The starting design is a 64-residue minibinder that lays its strands and loops mainly against the strands of its target, a PD(D/E)XK endonuclease domain-containing protein from Bacteroidota.

Target: MNNQFPNEHLYFGKAGHLFVMSEFLLRGWNVAIPEVDVGDDIFVVKDFNGELVRVQVKTSKAIYLKNGGYTAQFKLSLKQLRDSIKEVSYVLVVREIENWNQPIIIDQETLLGLYENQSSGSEYKDNLTLRLTFKNGKVTNKQIDLTEYQNNFEDFIIF

Starting design: MKITVDPFYDDDDELASALVAIDDGDDDDEDKVITIYFDKDEDKLDVFITNVDTDDSTSFTIKL

The binder's first two strands rest on target I63 and Q73, and an aspartate-rich loop meets target L65, K66 and N67. Later strands and loops reach target Y124, K125, R131 and K135. All structures and binding effects here are computed, not measured.

Substitutions are always in the binder. Each variant is compared with the parent sequence, the best design up to that point.

## Variant 1

Do D39→S and V52→A improve binding to the target?

Prediction: No, they make it much worse. In the parent, strand residue D39 forms a salt bridge with target K125, and loop residue V52 rests on target L65. Losing both a charge and some nonpolar bulk may be responsible, but the variant cannot be placed reliably enough to tell.

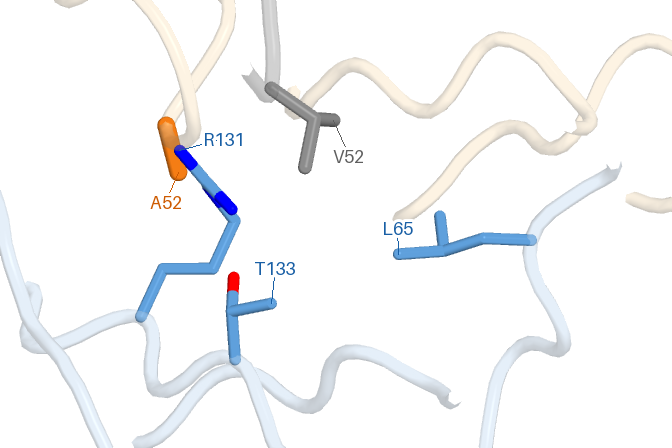
V52→A near target L65, R131 and T133, with the variant laid onto the parent's pose (old side chain gray, new orange, target residues blue). Throughout, dashed lines are the polar contacts of just the one model drawn; some don't hold up in repeat predictions, and the text doesn't count them.

## Variant 2

Would I regret ordering F8→Y with D46→T?

Prediction: Probably; binding gets worse. The first-strand ring moves from target Q73 to K75, and binder Y9 loses its backbone hydrogen bond to that lysine. On the fourth strand, T46 touches target Y124 without the aspartate's hydrogen bond. Either loss could matter.

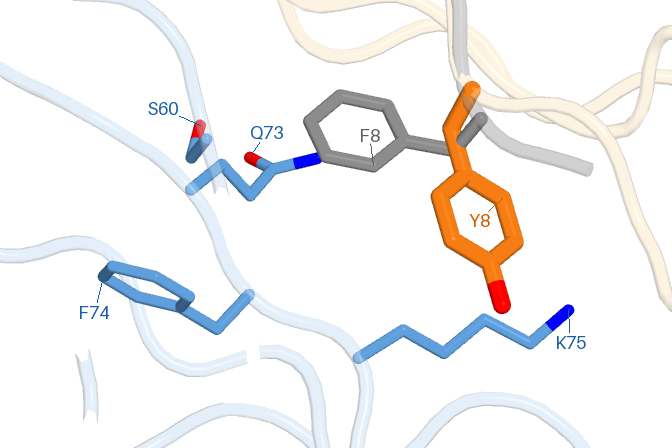
F8→Y beside target Q73, F74 and K75.

## Variant 3

After Y37→W and D39→K, does the binder bind more or less avidly?

Prediction: Much less avidly, with no dependable pose. On the parent's third strand, Y37 lies against target Y124 and hydrogen-bonds to T129. Tryptophan lacks that hydroxyl, while lysine at 39 could repel target K125, the former salt-bridge partner.

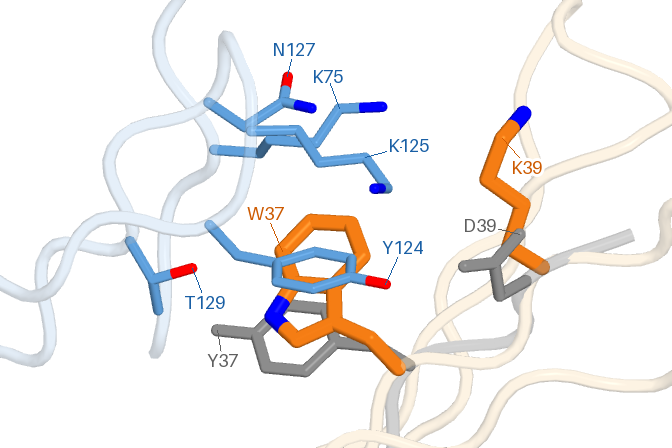
Y37→W and D39→K near target Y124, K125 and T129.

## Variant 4

Do D29→R and E30→A improve binding?

Prediction: No, they weaken it. In the acidic loop, R29 trades a backbone hydrogen bond to target K66 for packing along Y64, L65 and K66. Position 30, previously peripheral, gains backbone bonds to target Y64 and K66. However, binder D23 and D24 lose K66, and binder D6 loses target S60, which may outweigh the gains.

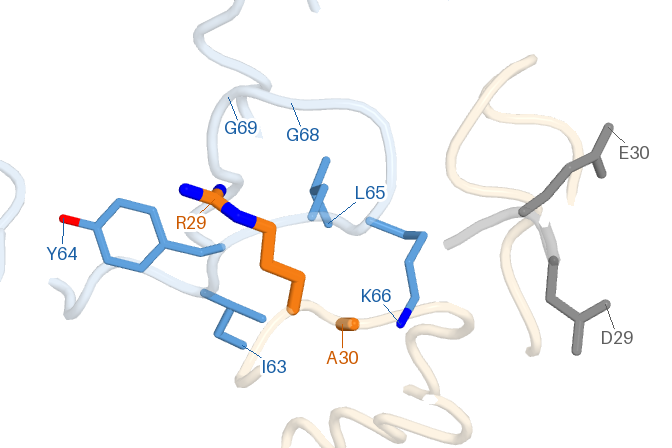
D29→R and E30→A near target Y64, L65 and K66, with the old binder laid onto the new pose.

## Variant 5

Would I regret ordering D13→V with A16→Y?

Prediction: Probably; binding declines. Loop residue 13 leaves target L10 for K75, L76 and N127, while the second-strand tyrosine finds no lasting partner where alanine grazed K75. Binder D6 and Y9 lose their hydrogen bonds to target S60 and K75, which the added packing apparently cannot replace.

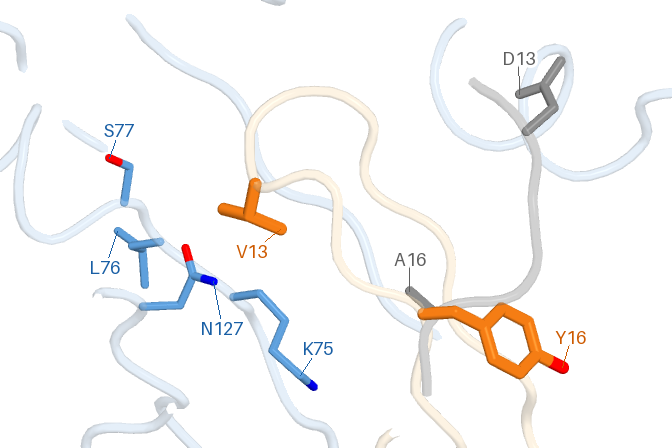
D13→V and A16→Y near target K75, L76 and N127, with the old binder laid onto the new pose.

## Variant 6

After T4→Q and E30→D, is binding more or less avid?

Prediction: Far more avid, it seems. On the first strand, Q4 keeps threonine's contact with target I63, adds Y64 and hydrogen-bonds to the Y64 backbone. D30 stays peripheral, so the longer reach of the glutamine amide is the likelier explanation, though it is not tested alone. This variant becomes the parent sequence.

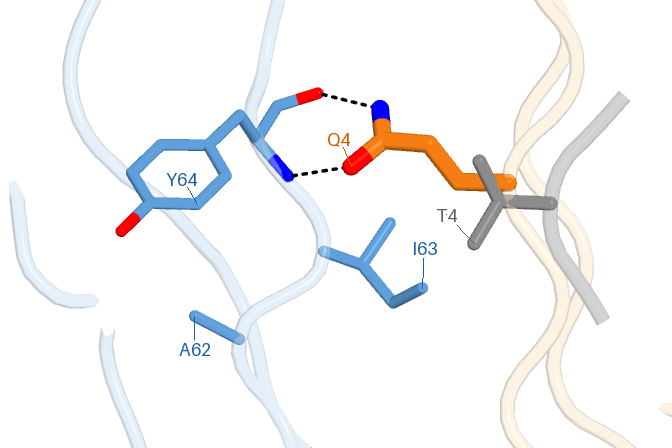
T4→Q beside target A62, I63 and Y64.

## Variant 7

Do Q4→L and D23→E improve binding?

Prediction: No, they make it much worse. Leucine cannot supply glutamine's hydrogen bond to target Y64 and holds no steady contact, while binder D6 loses target K61 and I63. On the second strand, E23 leaves target K66 and only brushes Y64. Both substitutions may loosen this edge of the interface.

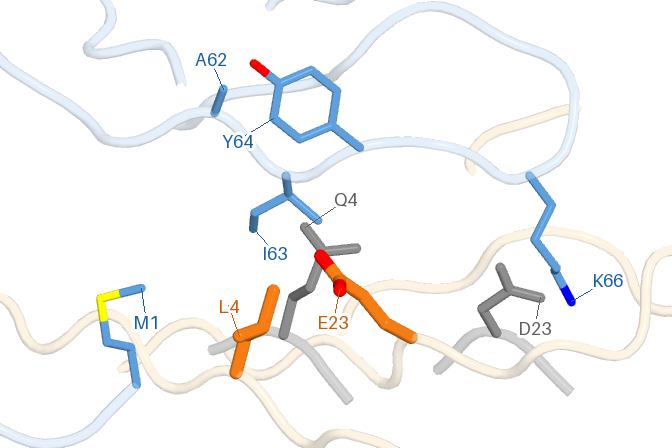
Q4→L and D23→E near target I63, Y64 and K66.

## Variant 8

Would I regret ordering F8→Y with D53→N?

Prediction: Not really; binding is about unchanged, and the parent stays. Y8 again shifts from target Q73 to K75, and neutral N53 gives up a loop salt bridge to target K135. That bridge may be dispensable, or other changes may compensate. The result hints that D46→T is the costlier part of variant 2.

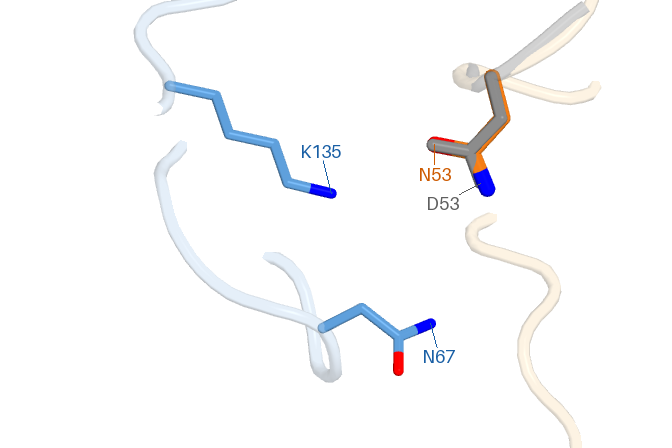
D53→N near target N67 and K135.

## Variant 9

After V33→P and D39→T, is binding more or less avid?

Prediction: Much less avid, and no reliable complex emerges. The parent's V33 rests on target R131. Proline lacks a backbone NH and could disrupt the third strand, while threonine cannot keep the salt bridge to target K125.

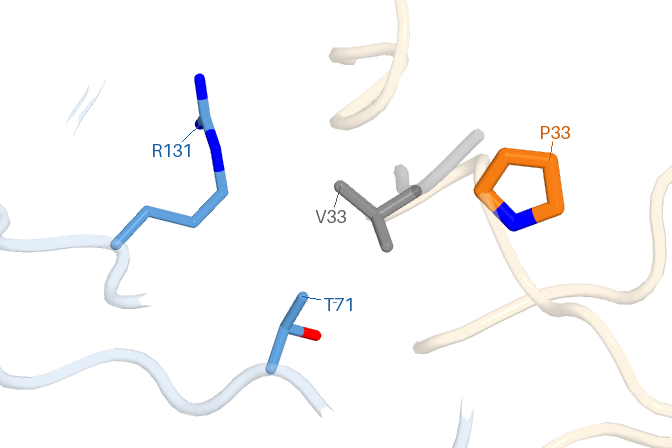
V33→P near target T71 and R131.

## Variant 10

Do D31→W and D46→W improve binding?

Prediction: No, it becomes far worse, with no trustworthy pose. In the parent, loop residue D31 hydrogen-bonds to the backbone of target K66 and N67 and to the N67 side chain, while D46 bonds to target Y124. Bulky indoles probably cannot reproduce these close polar fits.

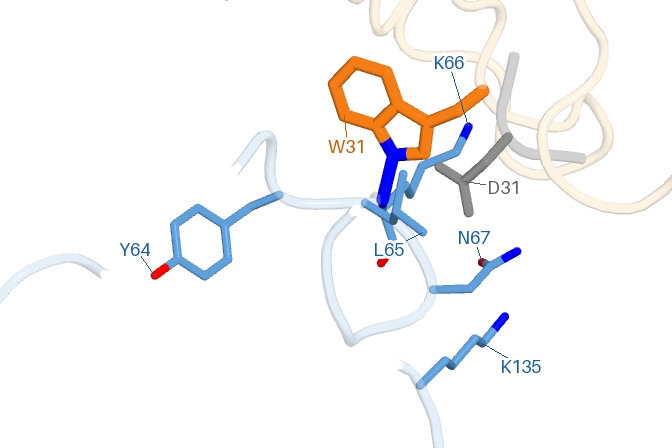
D31→W near target L65, K66 and N67.

## Variant 11

Would I regret ordering D10→M with D23→E?

Prediction: Very probably; binding drops sharply. Loop residue D10 only grazes target K75, and methionine finds no stable partner. E23 still touches target K66, but the binder shifts and its Q4 loses target I63 and Y64. D23→E now appears in two poor variants, though the local contacts do not explain this shift.

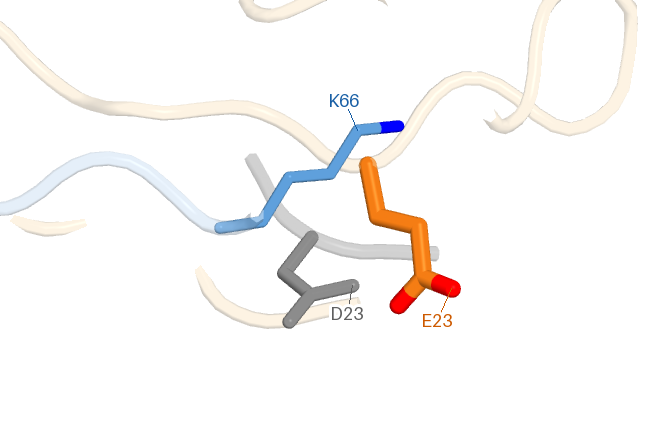
D23→E beside target K66, with the old binder laid onto the new pose.

## Variant 12

After F8→S and T35→Y, is binding more or less avid?

Prediction: Less avid, it seems. Small S8 gives up the ring's packing on target Q73, and binder L19 loses that contact too. On the third strand, Y35 preserves threonine's hydrogen bond to Q73 and adds packing there and on target T129, apparently without making up the difference.

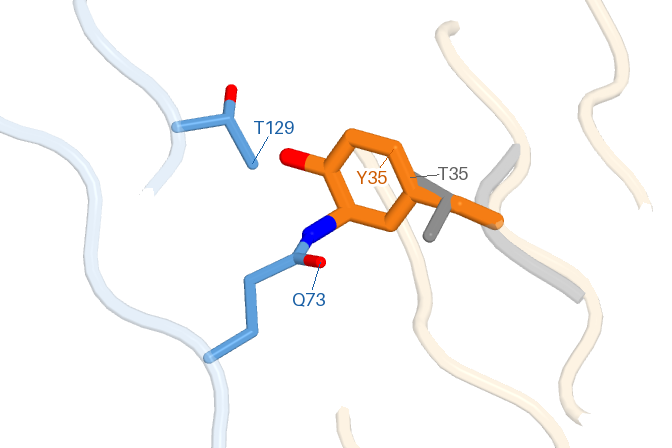
T35→Y beside target Q73 and T129.

## Variant 13

Do T35→I and D55→W improve binding?

Prediction: No, they make it worse. I35 touches target Q73 but has no hydroxyl to bond with it. On the fifth strand, W55 lies against target R131, N141 and K142, giving up the aspartate's salt bridge to R131 and hydrogen bonds to Q143. Packing seems a poor exchange for these polar contacts.

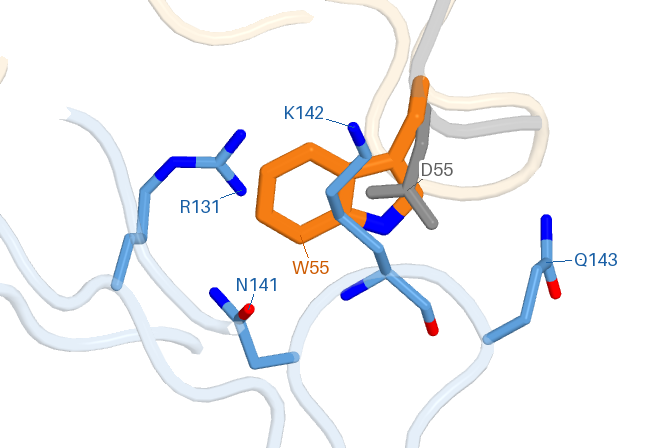
D55→W among target R131, N141, K142 and Q143.

## Variant 14

Would I regret ordering D46→Y with T54→Y?

Prediction: Probably; binding weakens. Y46 touches target Y124 without hydrogen-bonding to it, and binder F48 loses its hold on that ring. Loop residue 54 only skims target Q143 before and after, while binder D55 loses a hydrogen bond there. The added rings may unsettle their neighbors.

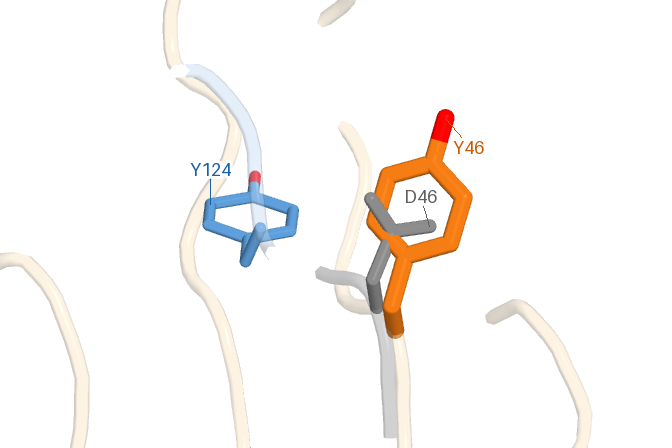
D46→Y beside target Y124.

## Variant 15

After P7→F and D26→N, is binding more or less avid?

Prediction: More avid, it seems. Position 7 has no steady target contact before or after, and loop residue N26 keeps the backbone hydrogen bond to target K66. Binder D6 and L19 even lose some packing, so contacts do not explain the gain. Removing proline might steady the first strand. This variant becomes the parent sequence.

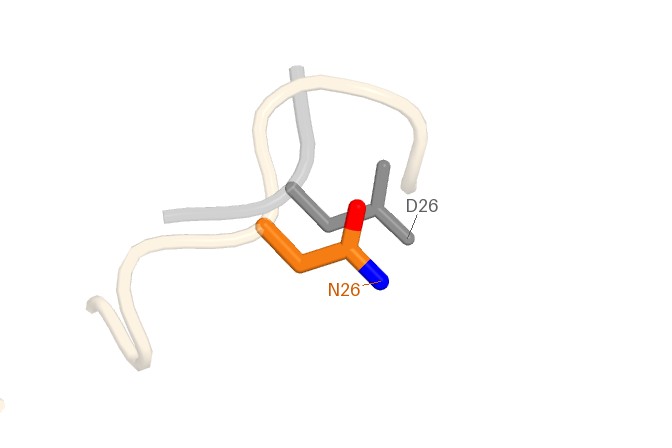
D26→N, with no target residue close enough to be drawn.

## Variant 16

Do Q4→E and Y37→F improve binding?

Prediction: No, they make it worse. E4 retains glutamine's contacts with target I63 and Y64, although it adds a charge. F37 packs against target Y124 and T129 but cannot hydrogen-bond to T129, making the missing hydroxyl a plausible cause.

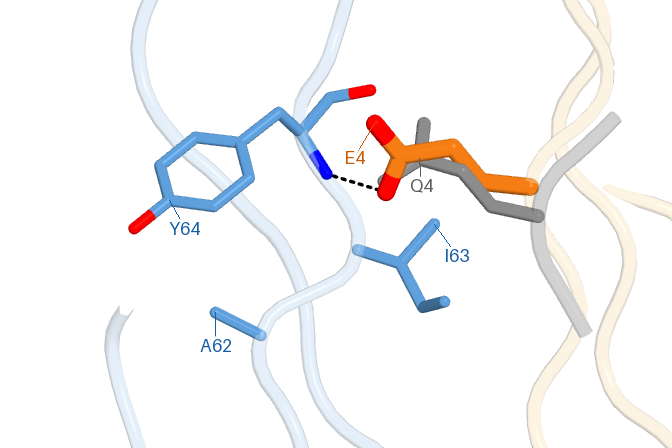
Q4→E beside target A62, I63 and Y64.

## Variant 17

Would I regret ordering D23→R with Y37→F?

Prediction: Probably; binding falls. R23 still touches target K66, now bringing like charges together. F37 again keeps target Y124 and loses the bond to T129. The repeated decline suggests that the hydroxyl matters, although both tests include another substitution.

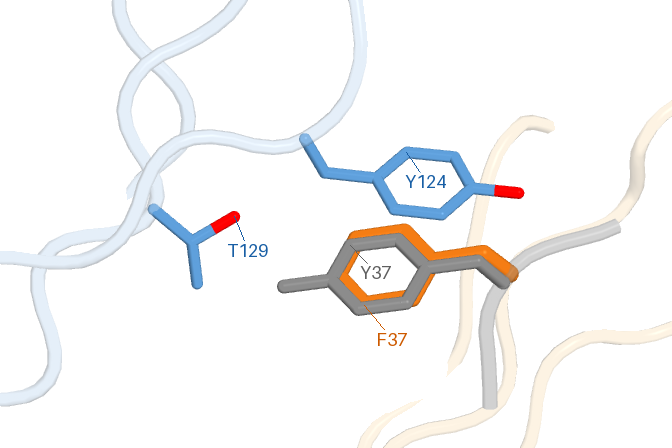
Y37→F beside target Y124 and T129.

## Variant 18

After F8→Q and S17→Q, is binding more or less avid?

Prediction: More avid, it seems. Where phenylalanine only packs, Q8 hydrogen-bonds to both the side chain and backbone of target Q73 and also touches K75. On the second strand, Q17 reaches K75, whereas serine barely meets Q73. Binder A18 gains a backbone bond to Q73 as well. Long amides appear to suit this polar patch, with the credit shared. This variant becomes the parent sequence.

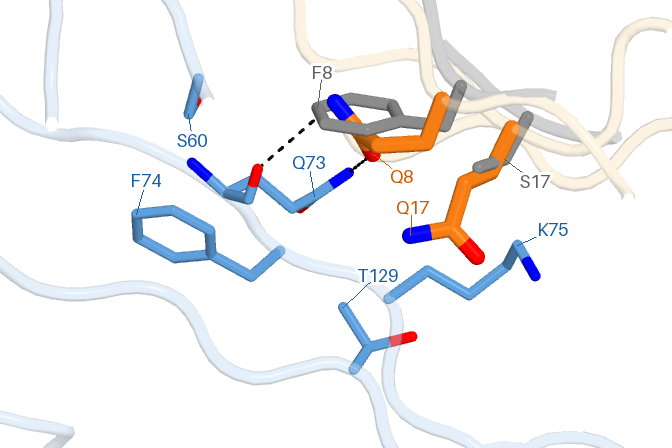
F8→Q and S17→Q near target Q73, F74 and K75.

## Variant 19

Do D31→L and D46→S improve binding?

Prediction: No, they make it much worse. L31 still touches target L65 and K66 but loses the aspartate's hydrogen bonds to K66 and N67. Binder Q8 also loses contacts with target Q73 and K75. Since S46 keeps its bond to target Y124, D31→L is the stronger suspect.

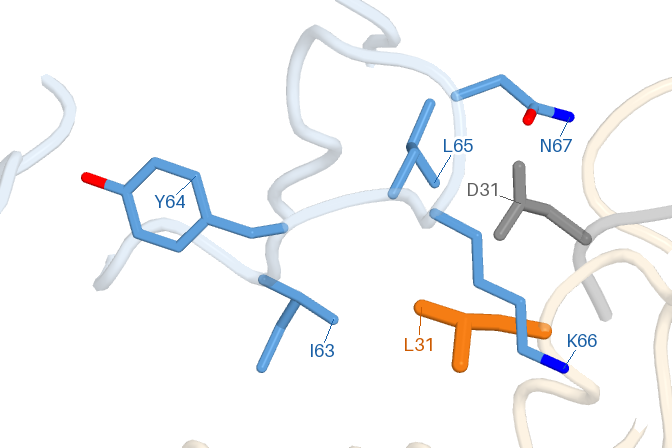
D31→L near target L65, K66 and N67.

## What the target wants

The best design is variant 18, predicted to bind far better than the start. It carries T4→Q, P7→F, F8→Q, S17→Q, D26→N and E30→D.

Final design: MKIQVDFQYDDDDELAQALVAIDDGNDDDDDKVITIYFDKDEDKLDVFITNVDTDDSTSFTIKL

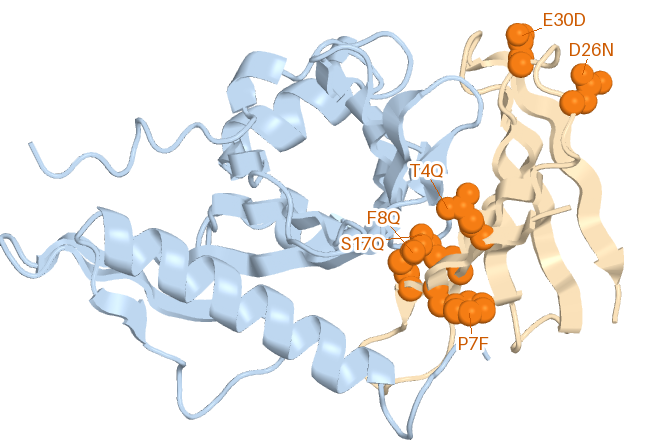
The final complex, with the target pale blue, the binder pale orange and side chains that differ from the start as orange spheres.

The predictions favor polar side chains that pack and hydrogen-bond at once. These include glutamine at binder position 4 for target I63 and Y64, and glutamines at 8 and 17 for the patch around target Q73 and K75. They also favor keeping binder T35 for target Q73 and binder Y37 for target Y124 and T129. Binder L19, V33 and V52 supply nonpolar packing.

Aspartate is the preferred residue at binder positions 23 and 31 for the target's K66 loop, at 39 for K125, at 46 for Y124 and at 55 for K142 and Q143. The charge at binder position 53 looks less important.

The predictions discourage trading these hydrogen bonds for hydrophobic bulk, placing positive charges opposite the target's lysines, or putting proline in the third strand. Because every variant changes two residues, each single-position preference remains an inference.